User: The target is an ATP/GTP-binding protein from Actinomadura, and the sequence may cover only one domain of it. The starting binder is a 71-residue minibinder.

Target sequence: MGLTDNEAVDAVNGPGGNAPPAQAPPTTLQLVDEALTTKGFPVPVVHTAPNGKTYVRVRTALWVDNFDVVQTEPVSAGDQTVQATAKPVSVRWNMGEDEFTCKSAGSKDGKSCNYTYKQSSARQPGGKYQITATITWNITWTCEGDDCDNAGGDLGERPISSGPTPLVVSEIQTNTGQ

Starting binder sequence: DFDEFDDLMQRAGNLGELMKFLAKKAKKKFGKNYKKAKKYAKKFLDFYFGDDDKELKAELFQIFLEAYKKQ

Co-folded model of the target and the binder:
């Protein structure tokens, strides 16, 4: 019985202003992904002390720039607004002869993150190790509004790696000739 | 300040030469104050070797002392 101006379809296409979207609105997670993509994640910047050259058996301090919280701007579509927060949790170091994980950004004094080489870099291509660091963030998000599929969630871990940083590692010599 | 140590590490060709450079810098900073010069050298060695390699640290410390005395 829909015999008014839209009587046969009253339950289907409602009166006045019924312009159903040609496509469904984004899901909450699609909007979160948009927010993260728009924000982007920084590339870690590798630092060592000593810089550029160290020695076998010498404790070399390690640290990275960009070990920071990454928070998106709020992003809205329809009646939902999302915001994601990525907290840095660890740095995985590849030193060439070994890999390991530090649970901090490190520091120039080397107390929280350091490495001591066992072998010189003489046998490496170009006489240098190529160091990389990978920051892992843990990502969570929130959503507010009636269109939210969920009020929040955990997207898990997101690793981002640095480019290579060259480091010369010299043999130990204590010869004190003039 | 660890920046001055980094500069020395980059200039030296080997650890013995490094300790000679450290002794020269210590002499300029502390003159005849032997106690302060020894503390400075121990700070350097503790920074780069931590608690490990006690024999190497002792050898390098001796090189430092000999170079410091000769100035």
């Amino acid at each position: 019985m829909g015999l008014t101006d839209n009587e046969a379809v009253d339950a289907v296409n409602g009166p006045g202003g019924n312009a159903p979207p040609a496509q469904a609105p984004p899901t909450t997670l699609q909007l979160v992904d948009e927010a993260l993509t728009t924000k982007g994640f920084p590339v870690p910047v590798v630092h060592t002390a000593p810089n550029g050259k160290t020695y076998v058996r010498v404790r070399t301090a390690l640290w990275v720039d960009n070990f920071d919280v990454v928070q998106t701007e709020p992003v809205s579509a329809g009646d939902q607004t999302v915001q994601a927060t990525a907290k840095p949790v660890s740095v995985r170091w590849n030193m060439g002869e070994d890999e390991f994980t530090c649970k901090s950004a490190g520091s120039k004094d080397g107390k929280s993150c350091n490495y001591t080489y066992k072998q010189s870099s003489a046998r490496q291509p170009g006489g240098k190790y190529q160091i990389t660091a990978t920051i892992t963030w843990n990502i969570t998000w929130t959503c507010e509004g009636d269109d939210c599929d969920n009020a929040g969630g955990d997207l898990g871990e997101r690793p981002i790696s640095s480019g290579p940083t060259p480091l010369v590692v010299s043999e130990i010599q204590t010869n004190t000739g003039q | 300040d660890f920046d001055e140590f980094d500069d020395l590490m980059q200039r030296a060709g080997n650890l013995g030469e490094l300790m000679k450079f450290l002794a020269k810098k210590a002499k300029k900073k502390f003159g005849k104050n032997y106690k302060k010069a020894k503390k400075y050298a121990k700070k350097f060695l503790d920074f780069y070797f931590g608690d490990d390699d006690k024999e190497l640290k002792a050898e390098l410390f001796q090189i430092f002392l000999e170079a410091y005395k000769k100035q």

What does the site look like, and how does the starting design sit on it?

Model: The site combines a strand edge, around target residues Ala49 and Lys53 to Tyr55, with neighbouring loops. Pro50, Tyr55, Val58 and Ile172 offer nonpolar or aromatic surface. Lys53, Arg57, Arg59 and Lys108 bring positive charge, and the loop from Ile172 to Thr176 offers polar groups and exposed backbone.

The binder is a bundle of four helices. In helix 1, Asp3 forms a salt bridge with target Lys108, Asp6 and Gln10 hydrogen-bond to the backbone of Asn51, and Met9 rests on Pro50 and Tyr55. Around the end of helix 3, Tyr48 and Phe49 cover Val58. In helix 4, Leu56 sits against Arg57 and Ile172, and Glu59 hydrogen-bonds to Thr174. All of this comes from computation: the structures are models, and each change in binding is a prediction, not a measurement.

User: Start with helix 4 of the binder. What does the variant L56Y + E59R do?

Model: It is disfavored by the calculation, so the working design stays as it was. Leu56 had been covering target Arg57 and Ile172, while Glu59 held Thr174 through a hydrogen bond. The variant's model is too uncertain to show what replaces those contacts. One possible reason is that Arg59 puts a positive charge on a surface already rich in it, but the two mutations aren't separated here.

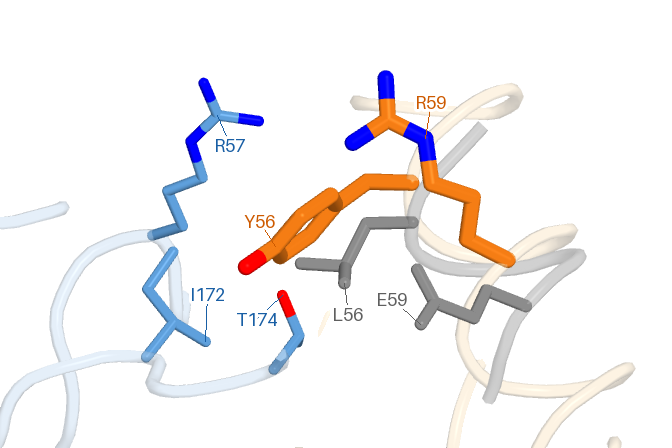
L56Y + E59R near target residues Arg57, Ile172 and Thr174, with the old side chains in gray, the new ones in orange and the target's residues in blue. In every panel, a dashed line is a polar contact in that particular model; only those that persist from model to model count as bonds in the text.

User: Now M9F + F47I, which changes one residue in helix 1 and one in helix 3.

Model: Predicted binding is improved, and both mutations join the working design. Met9 touched target Pro50 and Tyr55; Phe9 keeps both and also reaches Val58. At position 47, the binder's backbone hydrogen bond to Arg59 survives, though isoleucine gives up phenylalanine's contact with Asp109. The broader aromatic contact at position 9 may help, but the pair was tested together, so neither mutation can claim the gain.

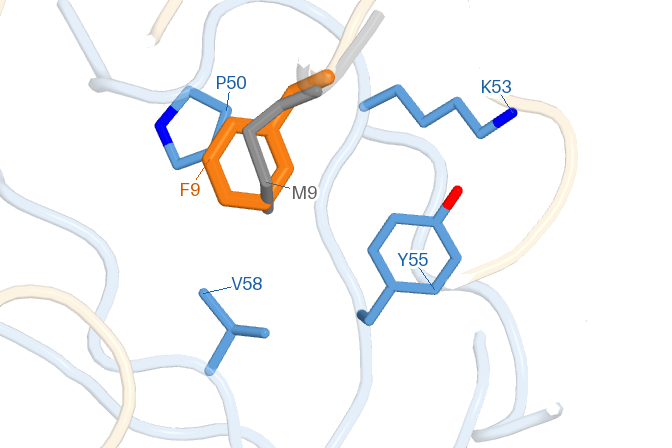
M9F near target residues Pro50, Lys53, Tyr55 and Val58.

User: Asn14 lies in the loop between helices 1 and 2. What about N14S?

Model: Predicted binding is essentially unchanged, and Asn14 is kept. Both residues use their backbone to hydrogen-bond with target Tyr55, and both touch Gln173. Serine's side chain also hydrogen-bonds to the backbone of Asn175, yet that extra contact brings no predicted gain. The position seems to tolerate either small polar residue.

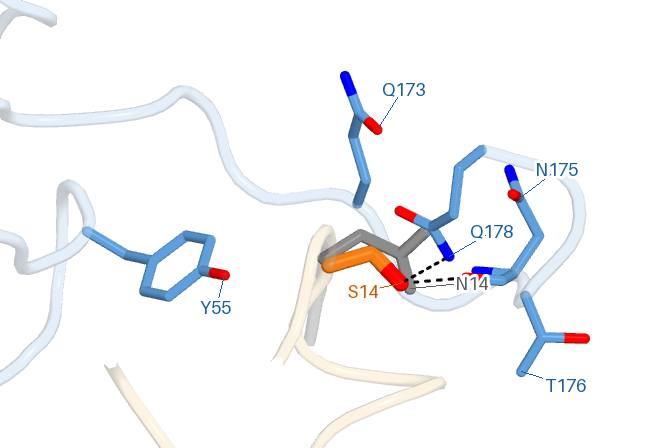
N14S near target residues Tyr55, Gln173, Asn175, Thr176 and Gln178.

User: And I47E + L56Q, which puts polar side chains at two positions?

Model: This variant is strongly disfavored, and neither mutation is carried forward. Before the change, Ile47 hydrogen-bonded to target Arg59 through its backbone and Leu56 covered Arg57 and Ile172. The new model isn't dependable enough to trace the replacements. Losing a nonpolar side chain beside Ile172 is a plausible cause, but this variant alone can't say which mutation does the harm.

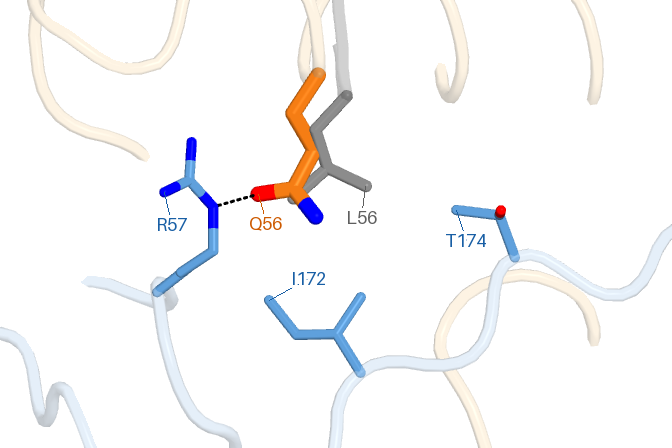
L56Q near target residues Arg57, Ile172 and Thr174.

User: Tyr48 is at the end of helix 3. What if Y48F removes only its hydroxyl?

Model: The calculation sees no real difference, so tyrosine stays. Phe48 keeps the contacts with target Pro50 and Val58 as well as the backbone-to-backbone hydrogen bond with Arg59. The aromatic ring is retained, and the hydroxyl appears to add little here.

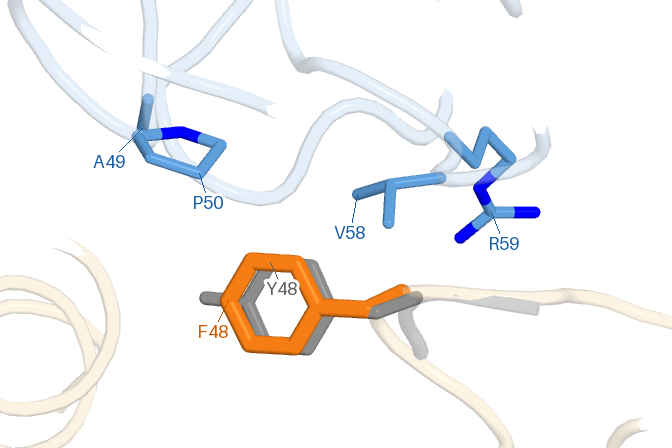
Y48F near target residues Ala49, Pro50, Val58 and Arg59.

User: Next is F2V + G13K, at the start of helix 1 and in the loop after it.

Model: The modelled interaction gets stronger, and both mutations enter the working design. Phe2 lay against target Asp109, whereas Val2 lies against Lys108. Position 13 stays at the margin of Lys53 and Tyr55 whether it is glycine or lysine. Leu56 even loses its contact with Ile172 in this model, so the contacts don't explain the gain, and the two mutations can't be told apart.

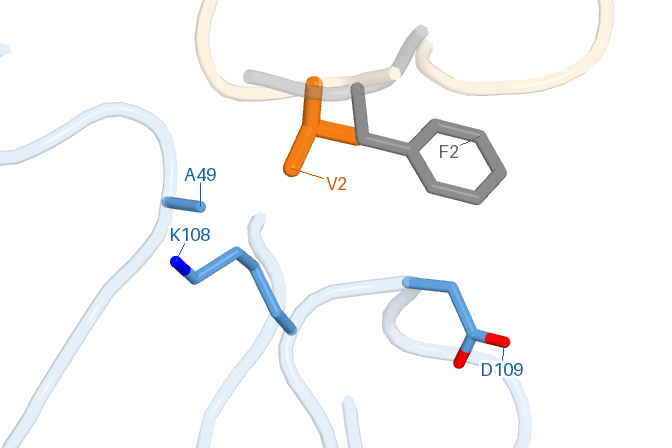
F2V near target residues Ala49, Lys108 and Asp109.

User: Gln10 hydrogen-bonds to the target's backbone from helix 1. Does the shorter amide in Q10N matter?

Model: Predicted binding is about the same, and Gln10 remains. Asn10 still hydrogen-bonds to the backbone of target Asn51. Keeping the amide group probably matters more than its exact reach.

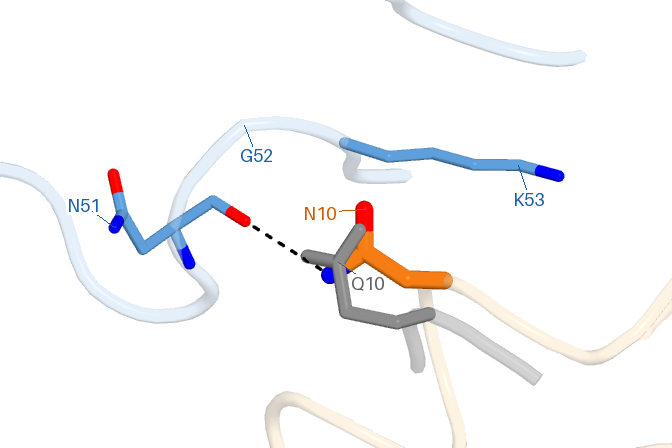
Q10N near target residues Asn51, Gly52 and Lys53.

User: What if the new lysine in the loop becomes methionine, K13M?

Model: Predicted binding is reduced, so Lys13 stays. Both side chains only graze target Lys53 and Tyr55, and Asp6 and Leu56 each gain a contact elsewhere. The contacts therefore don't account for the loss. The mutation does remove a positive charge, but its proximity to Lys53 offers no obvious reason for that charge to help.

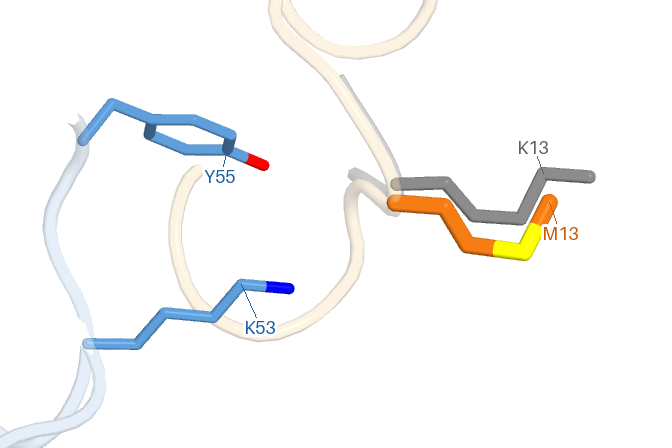
K13M near target residues Lys53 and Tyr55.

User: Asp3 has that salt bridge from helix 1. What does D3S do?

Model: It is disfavored by the calculation, and Asp3 is retained. Aspartate pairs with target Lys108, while the uncharged serine is left with only marginal contact. New contacts from Lys20 to Thr176 and from Leu56 to Ile172 don't make up the difference. Loss of the charge pair is the likely reason.

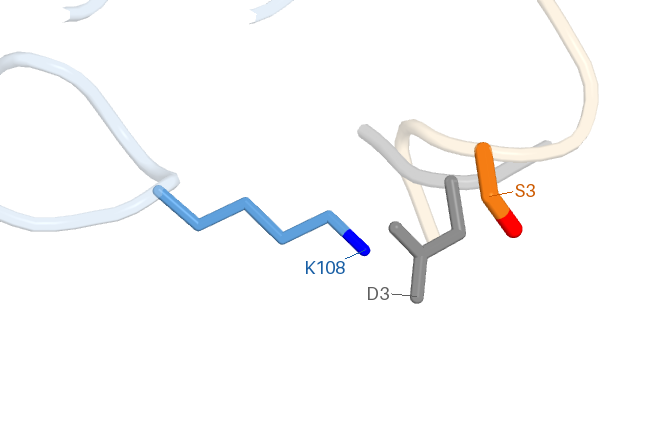
D3S near target residue Lys108.

User: Back to position 10: how does Q10D compare, with an acid in place of the amide?

Model: The modelled interaction gets weaker, and Gln10 stays. Unlike asparagine at the same position, Asp10 loses the hydrogen bond to the backbone of target Asn51 and is only marginally near Asn51 and Lys53. Nearby positive charge doesn't seem to compensate for the missing bond.

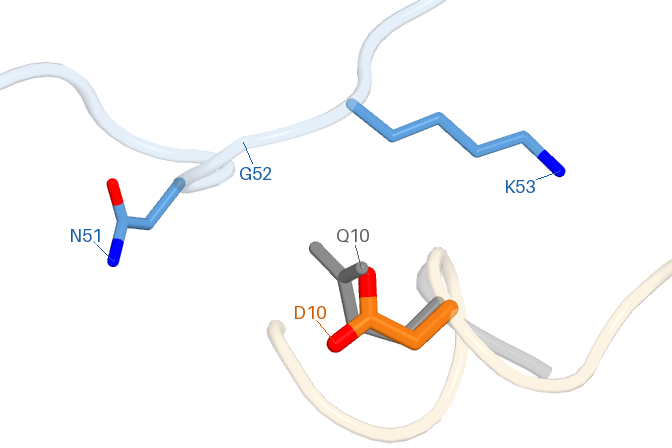
Q10D near target residues Asn51, Gly52 and Lys53.

User: Now helix 2, with G16A + L18F.

Model: This variant is strongly disfavored, and the working design doesn't change. Ala16 actually gains a backbone-to-backbone hydrogen bond with target Gln173 and touches Thr174. Phe18, however, has no lasting contact, where Leu18 had a marginal one with Tyr55, and Phe9 loses Val58. The added bulk may disturb the fit, but the two mutations remain unseparated.

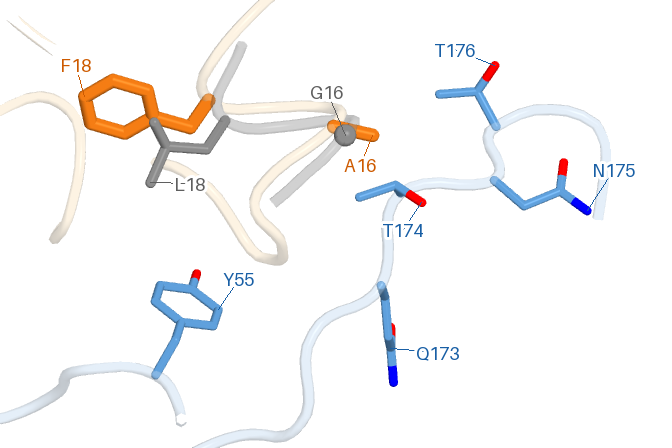
G16A + L18F near target residues Tyr55, Gln173, Thr174, Asn175 and Thr176.

User: What about larger aromatics around the end of helix 3, I47Y + F49W?

Model: Predicted binding is reduced, so Ile47 and Phe49 stay. That is surprising from the contacts alone. Tyr47 adds hydrogen bonds to the backbone of target Lys108 and Asp109, and Trp49 adds one to the backbone of Arg57 while still covering Arg57 and Val58. Leu56 loses Arg57, but that doesn't clearly explain the result, nor does the variant show which mutation is responsible.

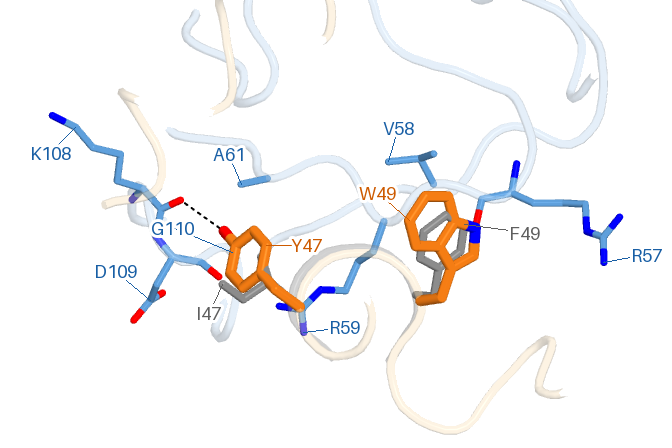
I47Y + F49W near target residues Arg57, Val58, Arg59, Ala61, Lys108, Asp109 and Gly110.

User: Gly50 follows in the loop between helices 3 and 4. What does G50D do?

Model: It is favored by the calculation, and Asp50 joins the working design. Both glycine and aspartate are only marginally close to target Arg59 in these models, so no new direct contact explains the gain. Attraction between the acid and the positively charged arginine is a reasonable inference.

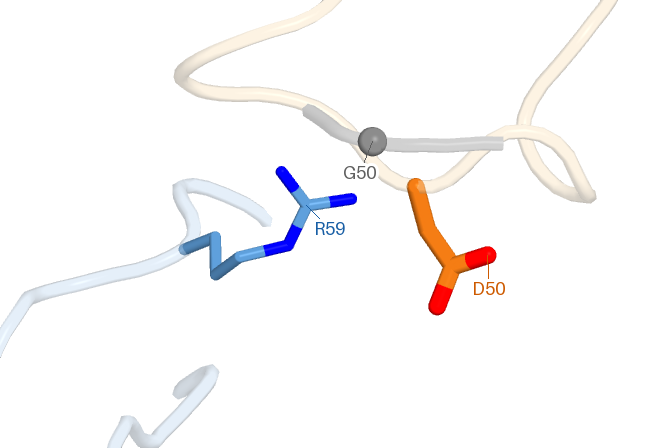
G50D near target residue Arg59.

User: L56Q appeared earlier alongside another mutation. What happens when it is tested alone?

Model: It is strongly disfavored on its own, and Leu56 stays. Gln56 keeps contact with target Ile172 but loses Arg57. A polar side chain seems a poor substitute for leucine here. This also shows that L56Q is enough to cause a large predicted loss, although I47E has still not been judged separately.

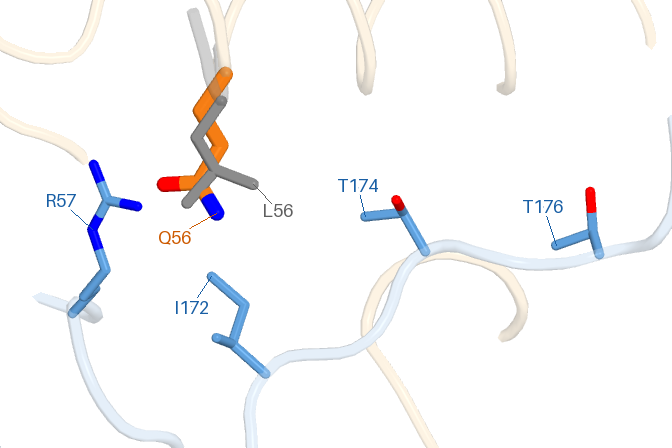
L56Q near target residues Arg57, Ile172, Thr174 and Thr176.

User: And Y48D, an acid where phenylalanine was tried before?

Model: The modelled interaction becomes much weaker, and Tyr48 is kept. Asp48 retains the backbone-to-backbone hydrogen bond with target Arg59 but loses the contact with Val58, and the binder's placement shifts. Since phenylalanine was tolerated, the aromatic, largely nonpolar surface is probably what this position needs.

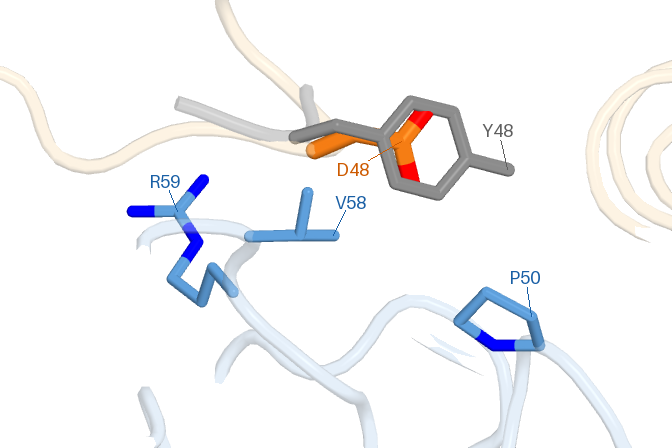
Y48D near target residues Pro50, Val58 and Arg59.

User: Finally, A12S, in the loop after helix 1?

Model: Predicted binding is improved, and Ser12 is carried forward. The backbone hydrogen bonds to target Lys53 and Tyr55 remain, and serine's side chain adds another to Tyr55. Asp50 now also forms a salt bridge with Arg59. The added polar contact at position 12 is a likely contributor.

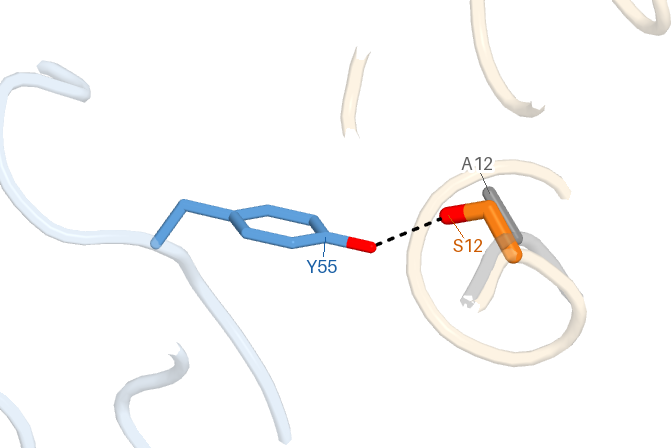
A12S near target residue Tyr55.

User: So which design is best overall, and what does it contain?

Model: The best is the working design with A12S included. It carries F2V, M9F, A12S, G13K, F47I and G50D, and its predicted binding is far better than the start's.

Final binder sequence: DVDEFDDLFQRSKNLGELMKFLAKKAKKKFGKNYKKAKKYAKKFLDIYFDDDDKELKAELFQIFLEAYKKQ

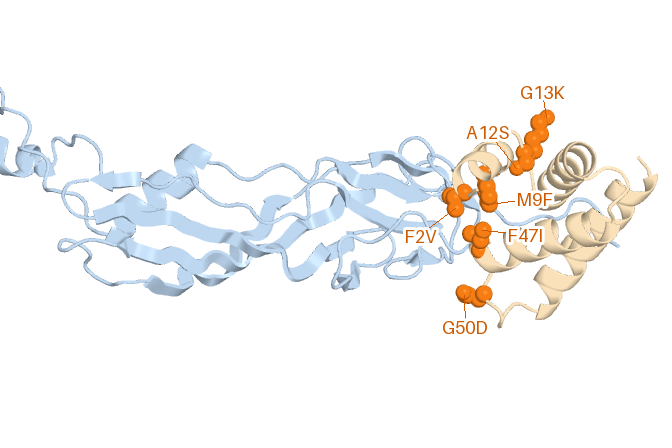
The whole final complex, with the target in pale blue, the binder in pale orange and the side chains that differ from the start shown as orange spheres.

User: What does this target want from a binder?

Model: The predictions favor nonpolar or aromatic side chains over the target's nonpolar patches. Position 48 needs an aromatic ring against Pro50 and Val58; tyrosine and phenylalanine serve equally, while aspartate is a poor choice. Position 56 favors leucine near Arg57 and Ile172, and glutamine is best avoided. Phenylalanine at position 9 fits Pro50, Tyr55 and Val58, though its benefit was never separated from that of F47I.

Acids suit the positive residues when they are well placed: Asp3 opposite Lys108, and Asp50 near Arg59. At position 10, an amide that reaches the backbone of Asn51 is preferred, and aspartate is not. Small polar residues suit the loop, with serine favored at 12 and either asparagine or serine accepted at 14.

Some lessons stay open. Lysine beats methionine at position 13 for no visible reason, and the effects of F2V, E59R, G16A, L18F, I47Y and F49W were never isolated. Extra contacts are also no guarantee: I47Y + F49W gains several and is still disfavored. Whether any of these designs really binds remains unknown.